# Nanobody mutations against an HTH MarR-type protein

A proline set within a helix, between an arginine and a tyrosine, was the most distinctive residue of the site examined here. The target was an HTH MarR-type domain-containing protein from Latilactobacillus fuchuensis, possibly just one domain of it, and the binder was a nanobody.

Target sequence: MVNQLEKMISIYNRMIREYLNRELRPYNLSESNFYYVLFICDQPGISQKQLLHQLFRQQSIVTKAVNYLIKNDWIEMVIDPNDKRQRLLYPTEHAKAVYPAIKKIAMAGSDYAQTGLTPTETETLNHLVEKAVKHLAPPDQSFE

Starting nanobody: EVQLVESGGGLVQAGGSLRLSCVASGISIKDSFMAWYRQPPGNERDWVATINNNGTAYADSVKGRFTVSRDNAKNTLYLQMNSLEPEDTATYYCWDQKEKIWGQGTLVTVSS

The two are predicted to dock like this:
Amino acid sequence: MVNQLEKMISIYNRMIREYLNRELRPYNLSESNFYYVLFICDQPGISQKQLLHQLFRQQSIVTKAVNYLIKNDWIEMVIDPNDKRQRLLYPTEHAKAVYPAIKKIAMAGSDYAQTGLTPTETETLNHLVEKAVKHLAPPDQSFE
Amino acid sequence: EVQLVESGGGLVQAGGSLRLSCVASGISIKDSFMAWYRQPPGNERDWVATINNNGTAYADSVKGRFTVSRDNAKNTLYLQMNSLEPEDTATYYCWDQKEKIWGQGTLVTVSS
């Protein structure tokens, strides 16, 4: 029997990612890195370790995104004076200036994802997906 | 040696138009991510528009009235400003991401 749920979730995710990439292209950002700009603007001085924990991503993926954002004047990295192994991340003037526009794109992406769904249907979908994710996650393996 | 030089500012009546130019020297603007910013008198520098090879984006306050473009052969970035309002009064700067440099600015004054 074909797994219709897996197929439809995969397609859904791809459509949302393509929407975000199209909207972010004029900013030299993509769906794979723009949320880092938002998180760092919201939490200036967040460590790279804390960022990885909040995003539940592999360290290599986070490092690649952070390096891109530093190179392209989105964020700055400063060594933590209280722990030289920690790297603190701060937004640049450019990031802070365009933050409202990037946040609006994130909100529009959420609206796009809800296309054709009522608020109740969206809430139910969010609940069911979260329940499934928590069941599939290892009980002793957090996303740190 | 690397410089961005803005020009085309001046005094204009509300409803009028101006075209700003930003000439780059010592660098090529081809494939660059560039932006226009403006600093109203006594205020912080605000983002106006960006341009790269994939498109343009605009601040809400100027959308539909301003158009950013560039001419790679002339190594020049442009800002076409239409339907100008007194709130558009500011010193306008161009910015290049790669070199992390700003121009010296050109003053635009929009009178009522």

All structures and outcomes below reflect how a predictive model saw the interface, and none was measured at the bench. Residues are numbered sequentially along each chain, without an antibody scheme. Each variant was compared with the reference, the best design up to that point. The first reference was the starting nanobody, which could not be placed reliably on the target.

## F33W

F33W, in CDR1, came out behind in the prediction. Tryptophan offered a broader aromatic face than phenylalanine, but the binder's position stayed uncertain, leaving no contacts to explain the decline.

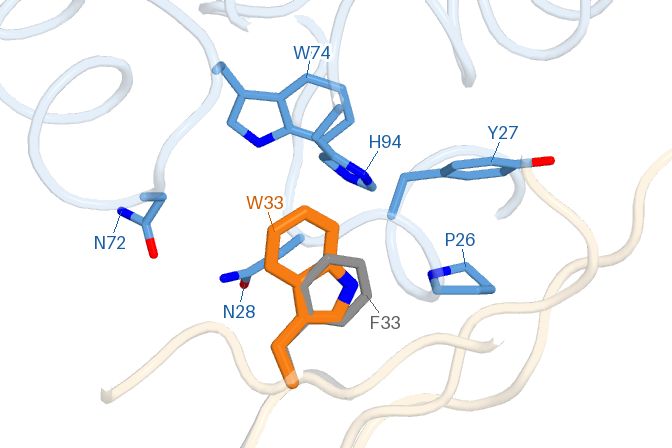
F33W near target Tyr27, Asn28 and His94, with the old side chain gray, the new one orange and target residues blue. Here and below, any dashes link polar atoms that lie close in one sampled model; the description keeps to bonds found in a majority of the models.

## N52I

N52I, in CDR2, also finished behind the reference. Isoleucine replaced an amide capable of hydrogen bonding with a branched hydrocarbon. Neither version docked convincingly, so the cause remained open.

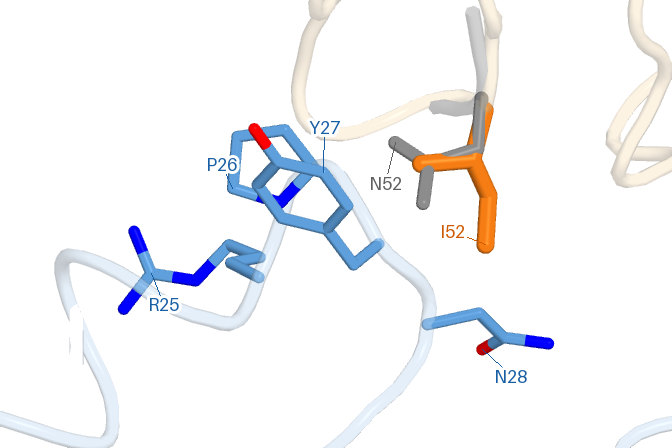
N52I beside target Arg25, Pro26, Tyr27 and Asn28.

## K100Y

With K100Y in CDR3, the prediction again put the variant behind. Trading a flexible, positive side chain for an aromatic ring yielded no dependable interface to interpret, and the starting sequence remained the reference.

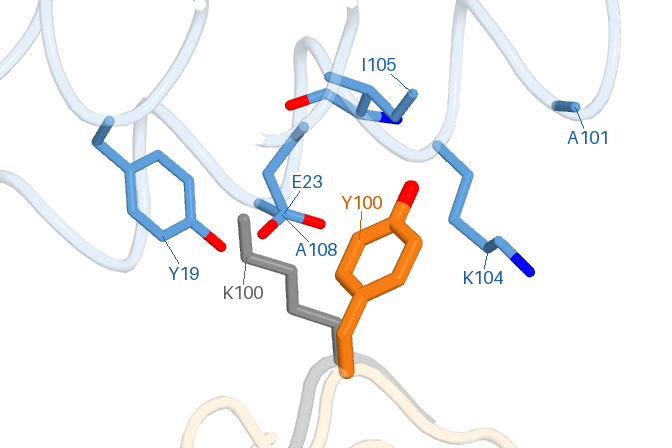
K100Y with target Tyr19, Glu23, Lys104 and Ile105, the old binder laid onto the new pose.

## A57P

A57P, in CDR2, came out ahead and became the reference. Where the alanine version had lacked a settled position, this one docked with Pro57 resting against target Pro26 and Tyr27. Proline rings fit well against aromatic and other nonpolar surfaces, and they restrict the backbone. Either property may have helped.

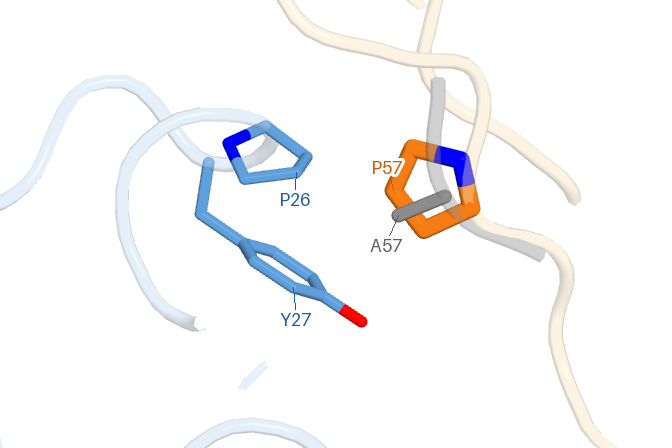
A57P next to target Pro26 and Tyr27.

## Q97T

Q97T, in CDR3, fell far behind in the prediction. Binder Gln97 had hydrogen-bonded to target Asn28 and to the backbone of Asn72, while also lying against Asn72. With threonine, the docking became unreliable. Its hydroxyl sits close to the main chain and probably could not reach the partners available to glutamine's longer amide.

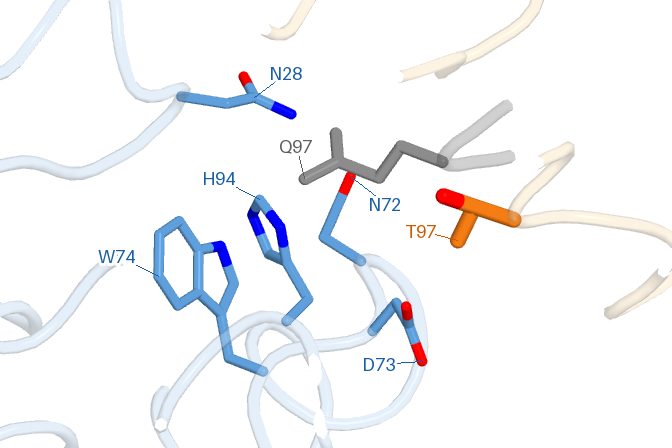
Q97T among target Asn28, Asn72, Asp73 and Trp74.

## N54Y

The CDR2 mutation N54Y came out ahead and was carried forward with A57P. Asparagine had leaned on target Arg25, whereas tyrosine covered both Arg25 and Pro26. Nearby, binder Asn52 gained hydrogen bonds to the Arg25 backbone and to Asn28. An aromatic ring suits the flat end of arginine and the ring of proline, and this wider contact may have seated the loop better.

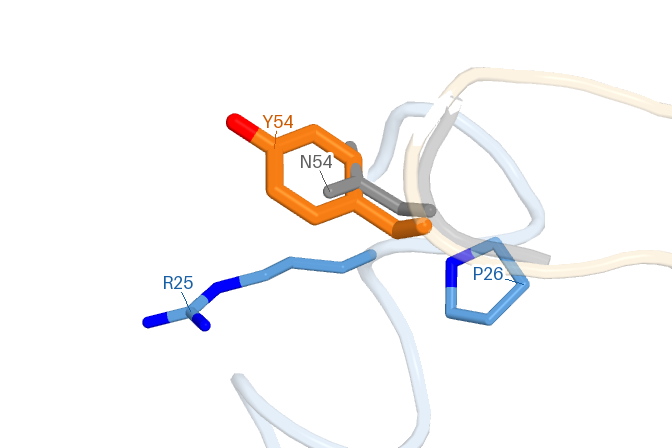
N54Y alongside target Arg25 and Pro26.

## F33Q

F33Q left the variant far behind the reference. In CDR1, Phe33 had nestled against target Tyr27, Asn28 and His94, but the glutamine version had no trustworthy placement. A long, flexible, polar side chain may have fitted poorly beside those rings.

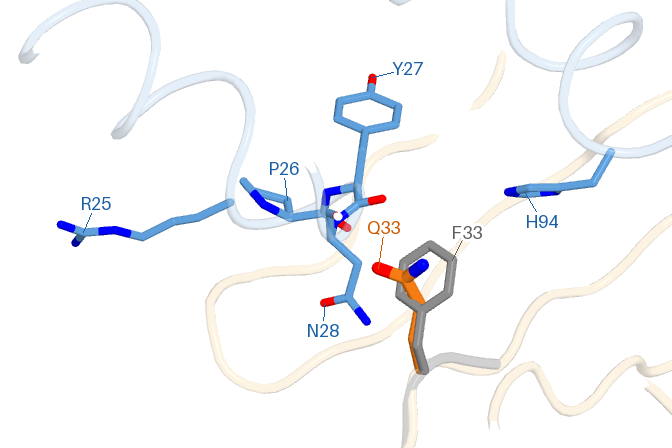
F33Q near target Tyr27, Asn28 and His94, the variant laid onto the earlier design's pose.

## Q97Y

Q97Y came out far behind in the prediction. Replacing the CDR3 glutamine removed the amide that had linked target Asn28 and the Asn72 backbone, and the complex was no longer well defined. Tyrosine had length and a hydroxyl, but its rigid ring probably could not reproduce that geometry.

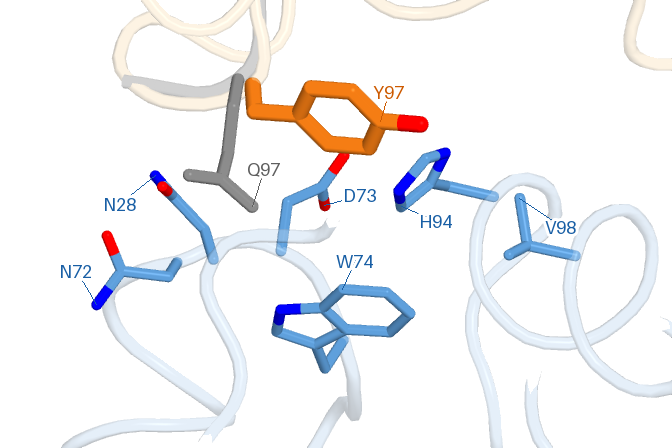
Q97Y near target Asn28, Asn72 and Trp74, the variant laid onto the earlier design's pose.

## Q97F

The prediction placed Q97F far behind as well, with the binder's orientation in doubt. Phenylalanine had no polar group to offer target Asn28 or Asn72. Together, the threonine, tyrosine and phenylalanine variants suggested that this position depended on both the reach and the amide of glutamine.

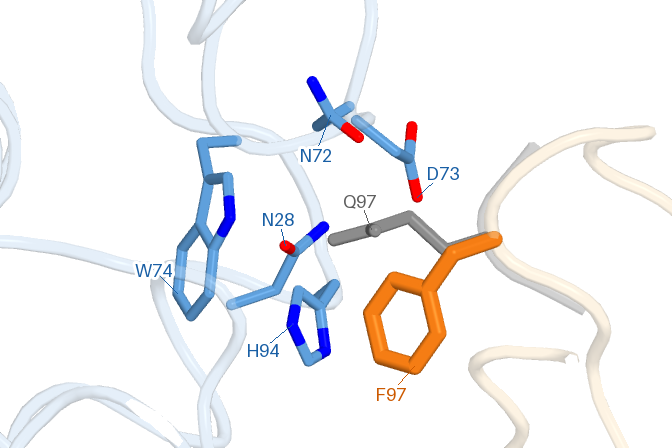
Q97F among target Asn28, Asn72, Trp74 and His94.

## G55L

G55L, in CDR2, trailed far behind the reference. Gly55 had only grazed target Pro26, yet leucine unsettled the whole arrangement. So light a contact hardly explained the loss. Glycine permits backbone angles that other residues resist, so leucine may have distorted the loop, or simply crowded it.

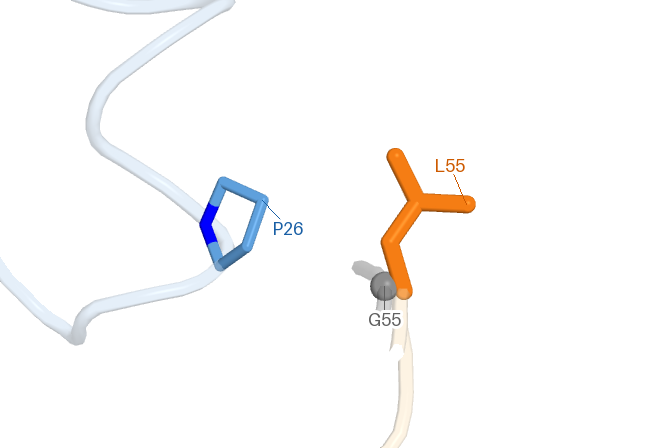
G55L beside target Pro26.

## W95N

W95N, in CDR3, came out far behind. Trp95 had hydrogen-bonded to target Asp73 and pressed against Asp73 and His94, whereas asparagine made no lasting contact with the target. Binder Tyr37 lost touch with target Ala97, and binder Asn52 lost its hydrogen bonds to the Arg25 backbone and Asn28.

Meanwhile, binder Gln97 gained a hydrogen bond and close contact with target His94, and binder Lys63 approached the likewise positive target Lys104. These scattered changes suggested that the nanobody had shifted without the support of the large indole ring.

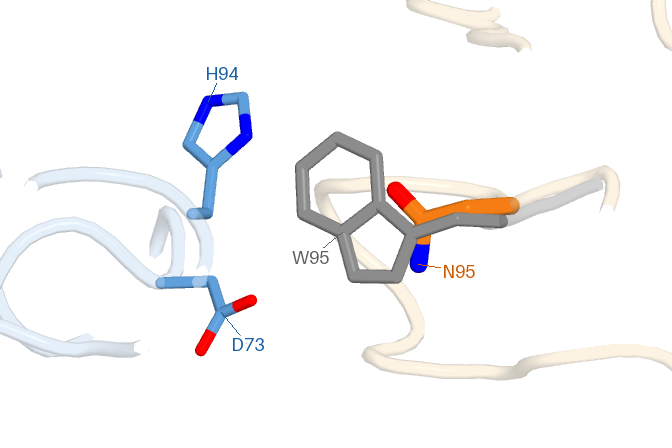
W95N facing target Asp73 and His94.

## K100Q

K100Q, also in CDR3, ended far behind in the prediction. Lys100 had donated a hydrogen bond to the backbone of target Ile70 and lain along Asp73. With the shorter, neutral glutamine, no credible docking remained. Lysine's reach and positive charge probably suited a backbone carbonyl near an aspartate, consistent with the earlier setback for tyrosine.

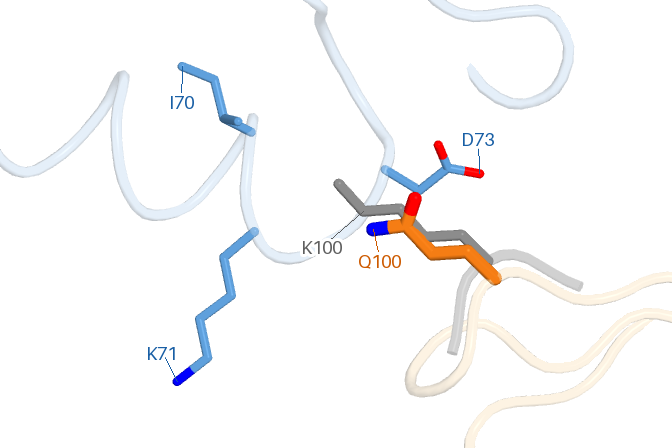
K100Q near target Ile70, Lys71 and Asp73.

## P57L

P57L put the variant far behind. The CDR2 proline had sat against target Pro26 and Tyr27, and leucine left the binder without a clear position, as alanine had. Both alternatives are nonpolar, so proline's ring shape or backbone restraint seemed to matter more than hydrophobicity alone. The reference still carried only N54Y/A57P.

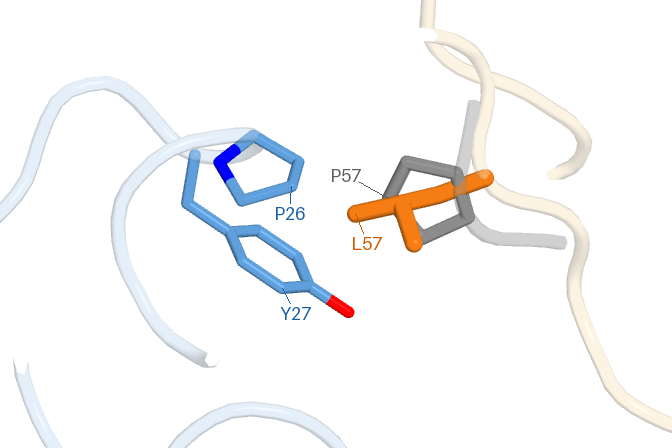
P57L next to target Pro26 and Tyr27.

## F33T

F33T came out ahead in the prediction and joined the reference. Phenylalanine had contacted target Tyr27, Asn28 and His94, while threonine touched only Asn28. Binder Asn52 also lost its hydrogen bond to Asn28, so the contacts did not explain the gain. Since the larger tryptophan and the flexible glutamine had each fallen behind, this CDR1 position may have preferred a compact side chain.

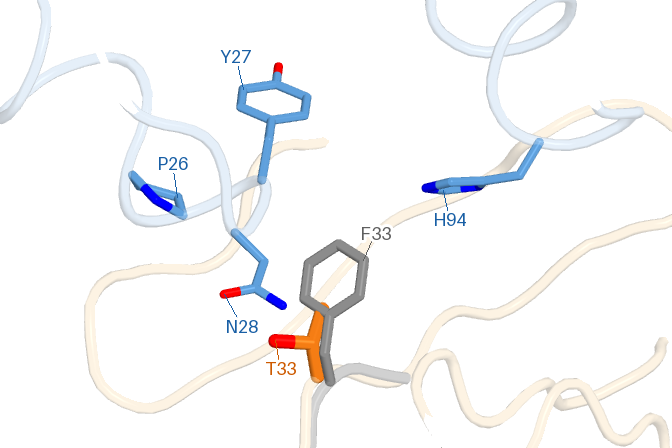
F33T near target Pro26, Tyr27, Asn28 and His94.

## T50V

T50V, in CDR2, moved ahead of the reference and was kept. Valine merely brushed target Pro26 and His94, as threonine had. Elsewhere, binder Trp47 gained a hydrogen bond to the backbone of target Ala97, and binder Gln97 settled against target Asn28. Exchanging a hydroxyl for a methyl preserved the branched shape and may have let neighboring side chains sit more snugly.

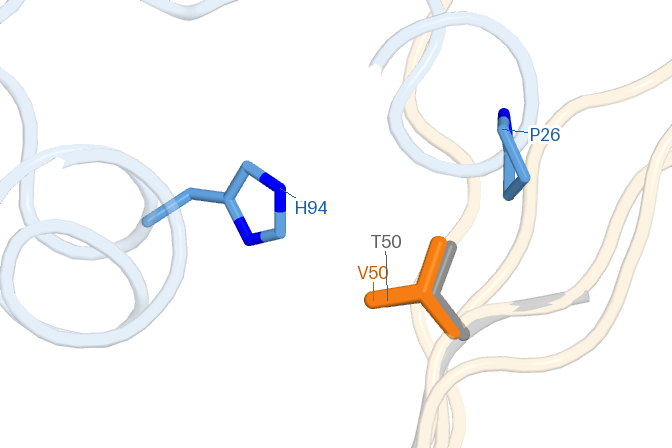
T50V near target Pro26 and His94.

## The resulting design

The best design overall carried F33T/T50V/N54Y/A57P. It came out far ahead of the starting nanobody, with a confidently predicted interface, although whether it really binds remained unknown.

Final nanobody: EVQLVESGGGLVQAGGSLRLSCVASGISIKDSTMAWYRQPPGNERDWVAVINNYGTPYADSVKGRFTVSRDNAKNTLYLQMNSLEPEDTATYYCWDQKEKIWGQGTLVTVSS

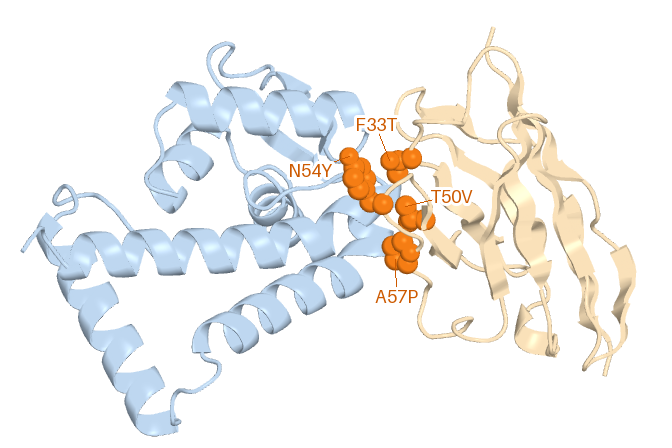
The final complex, with the target pale blue, the binder pale orange and side chains differing from the start as orange spheres.

## What this target wants from a binder

At the helical stretch from target Arg25 to Tyr27, the predictions favored rings in CDR2: an aromatic residue at binder position 54 and proline at 57. Between them, glycine was preferred to leucine at 55. Binder Asn52 supplied hydrogen bonds to the backbone of Arg25 and Pro26. At the nearby binder positions 33 and 50, compact, branched side chains did best, threonine and valine respectively.

In CDR3, the predictions favored long side chains with well-placed polar groups. Binder Gln97 bridged target Asn28 and the Asn72 backbone, Trp95 supplied a broad ring against His94 and a donor for Asp73, and Lys100 reached the Ile70 backbone.

The framework completed the modelled interface, though these positions were never mutated. Binder Trp47 lay across target Tyr27, Ala97, Val98 and Ala101, and Tyr37 hydrogen-bonded to His94. Binder Arg45 formed a salt bridge with target Glu93, which Trp102 also touched.

The predictions argued against shortening the CDR3 contact residues, putting aromatics at 97 or 100, using tryptophan or glutamine at 33, or introducing branched hydrocarbons at 52, 55 or 57. They favored shape and hydrogen-bond geometry matched to each position over added bulk alone.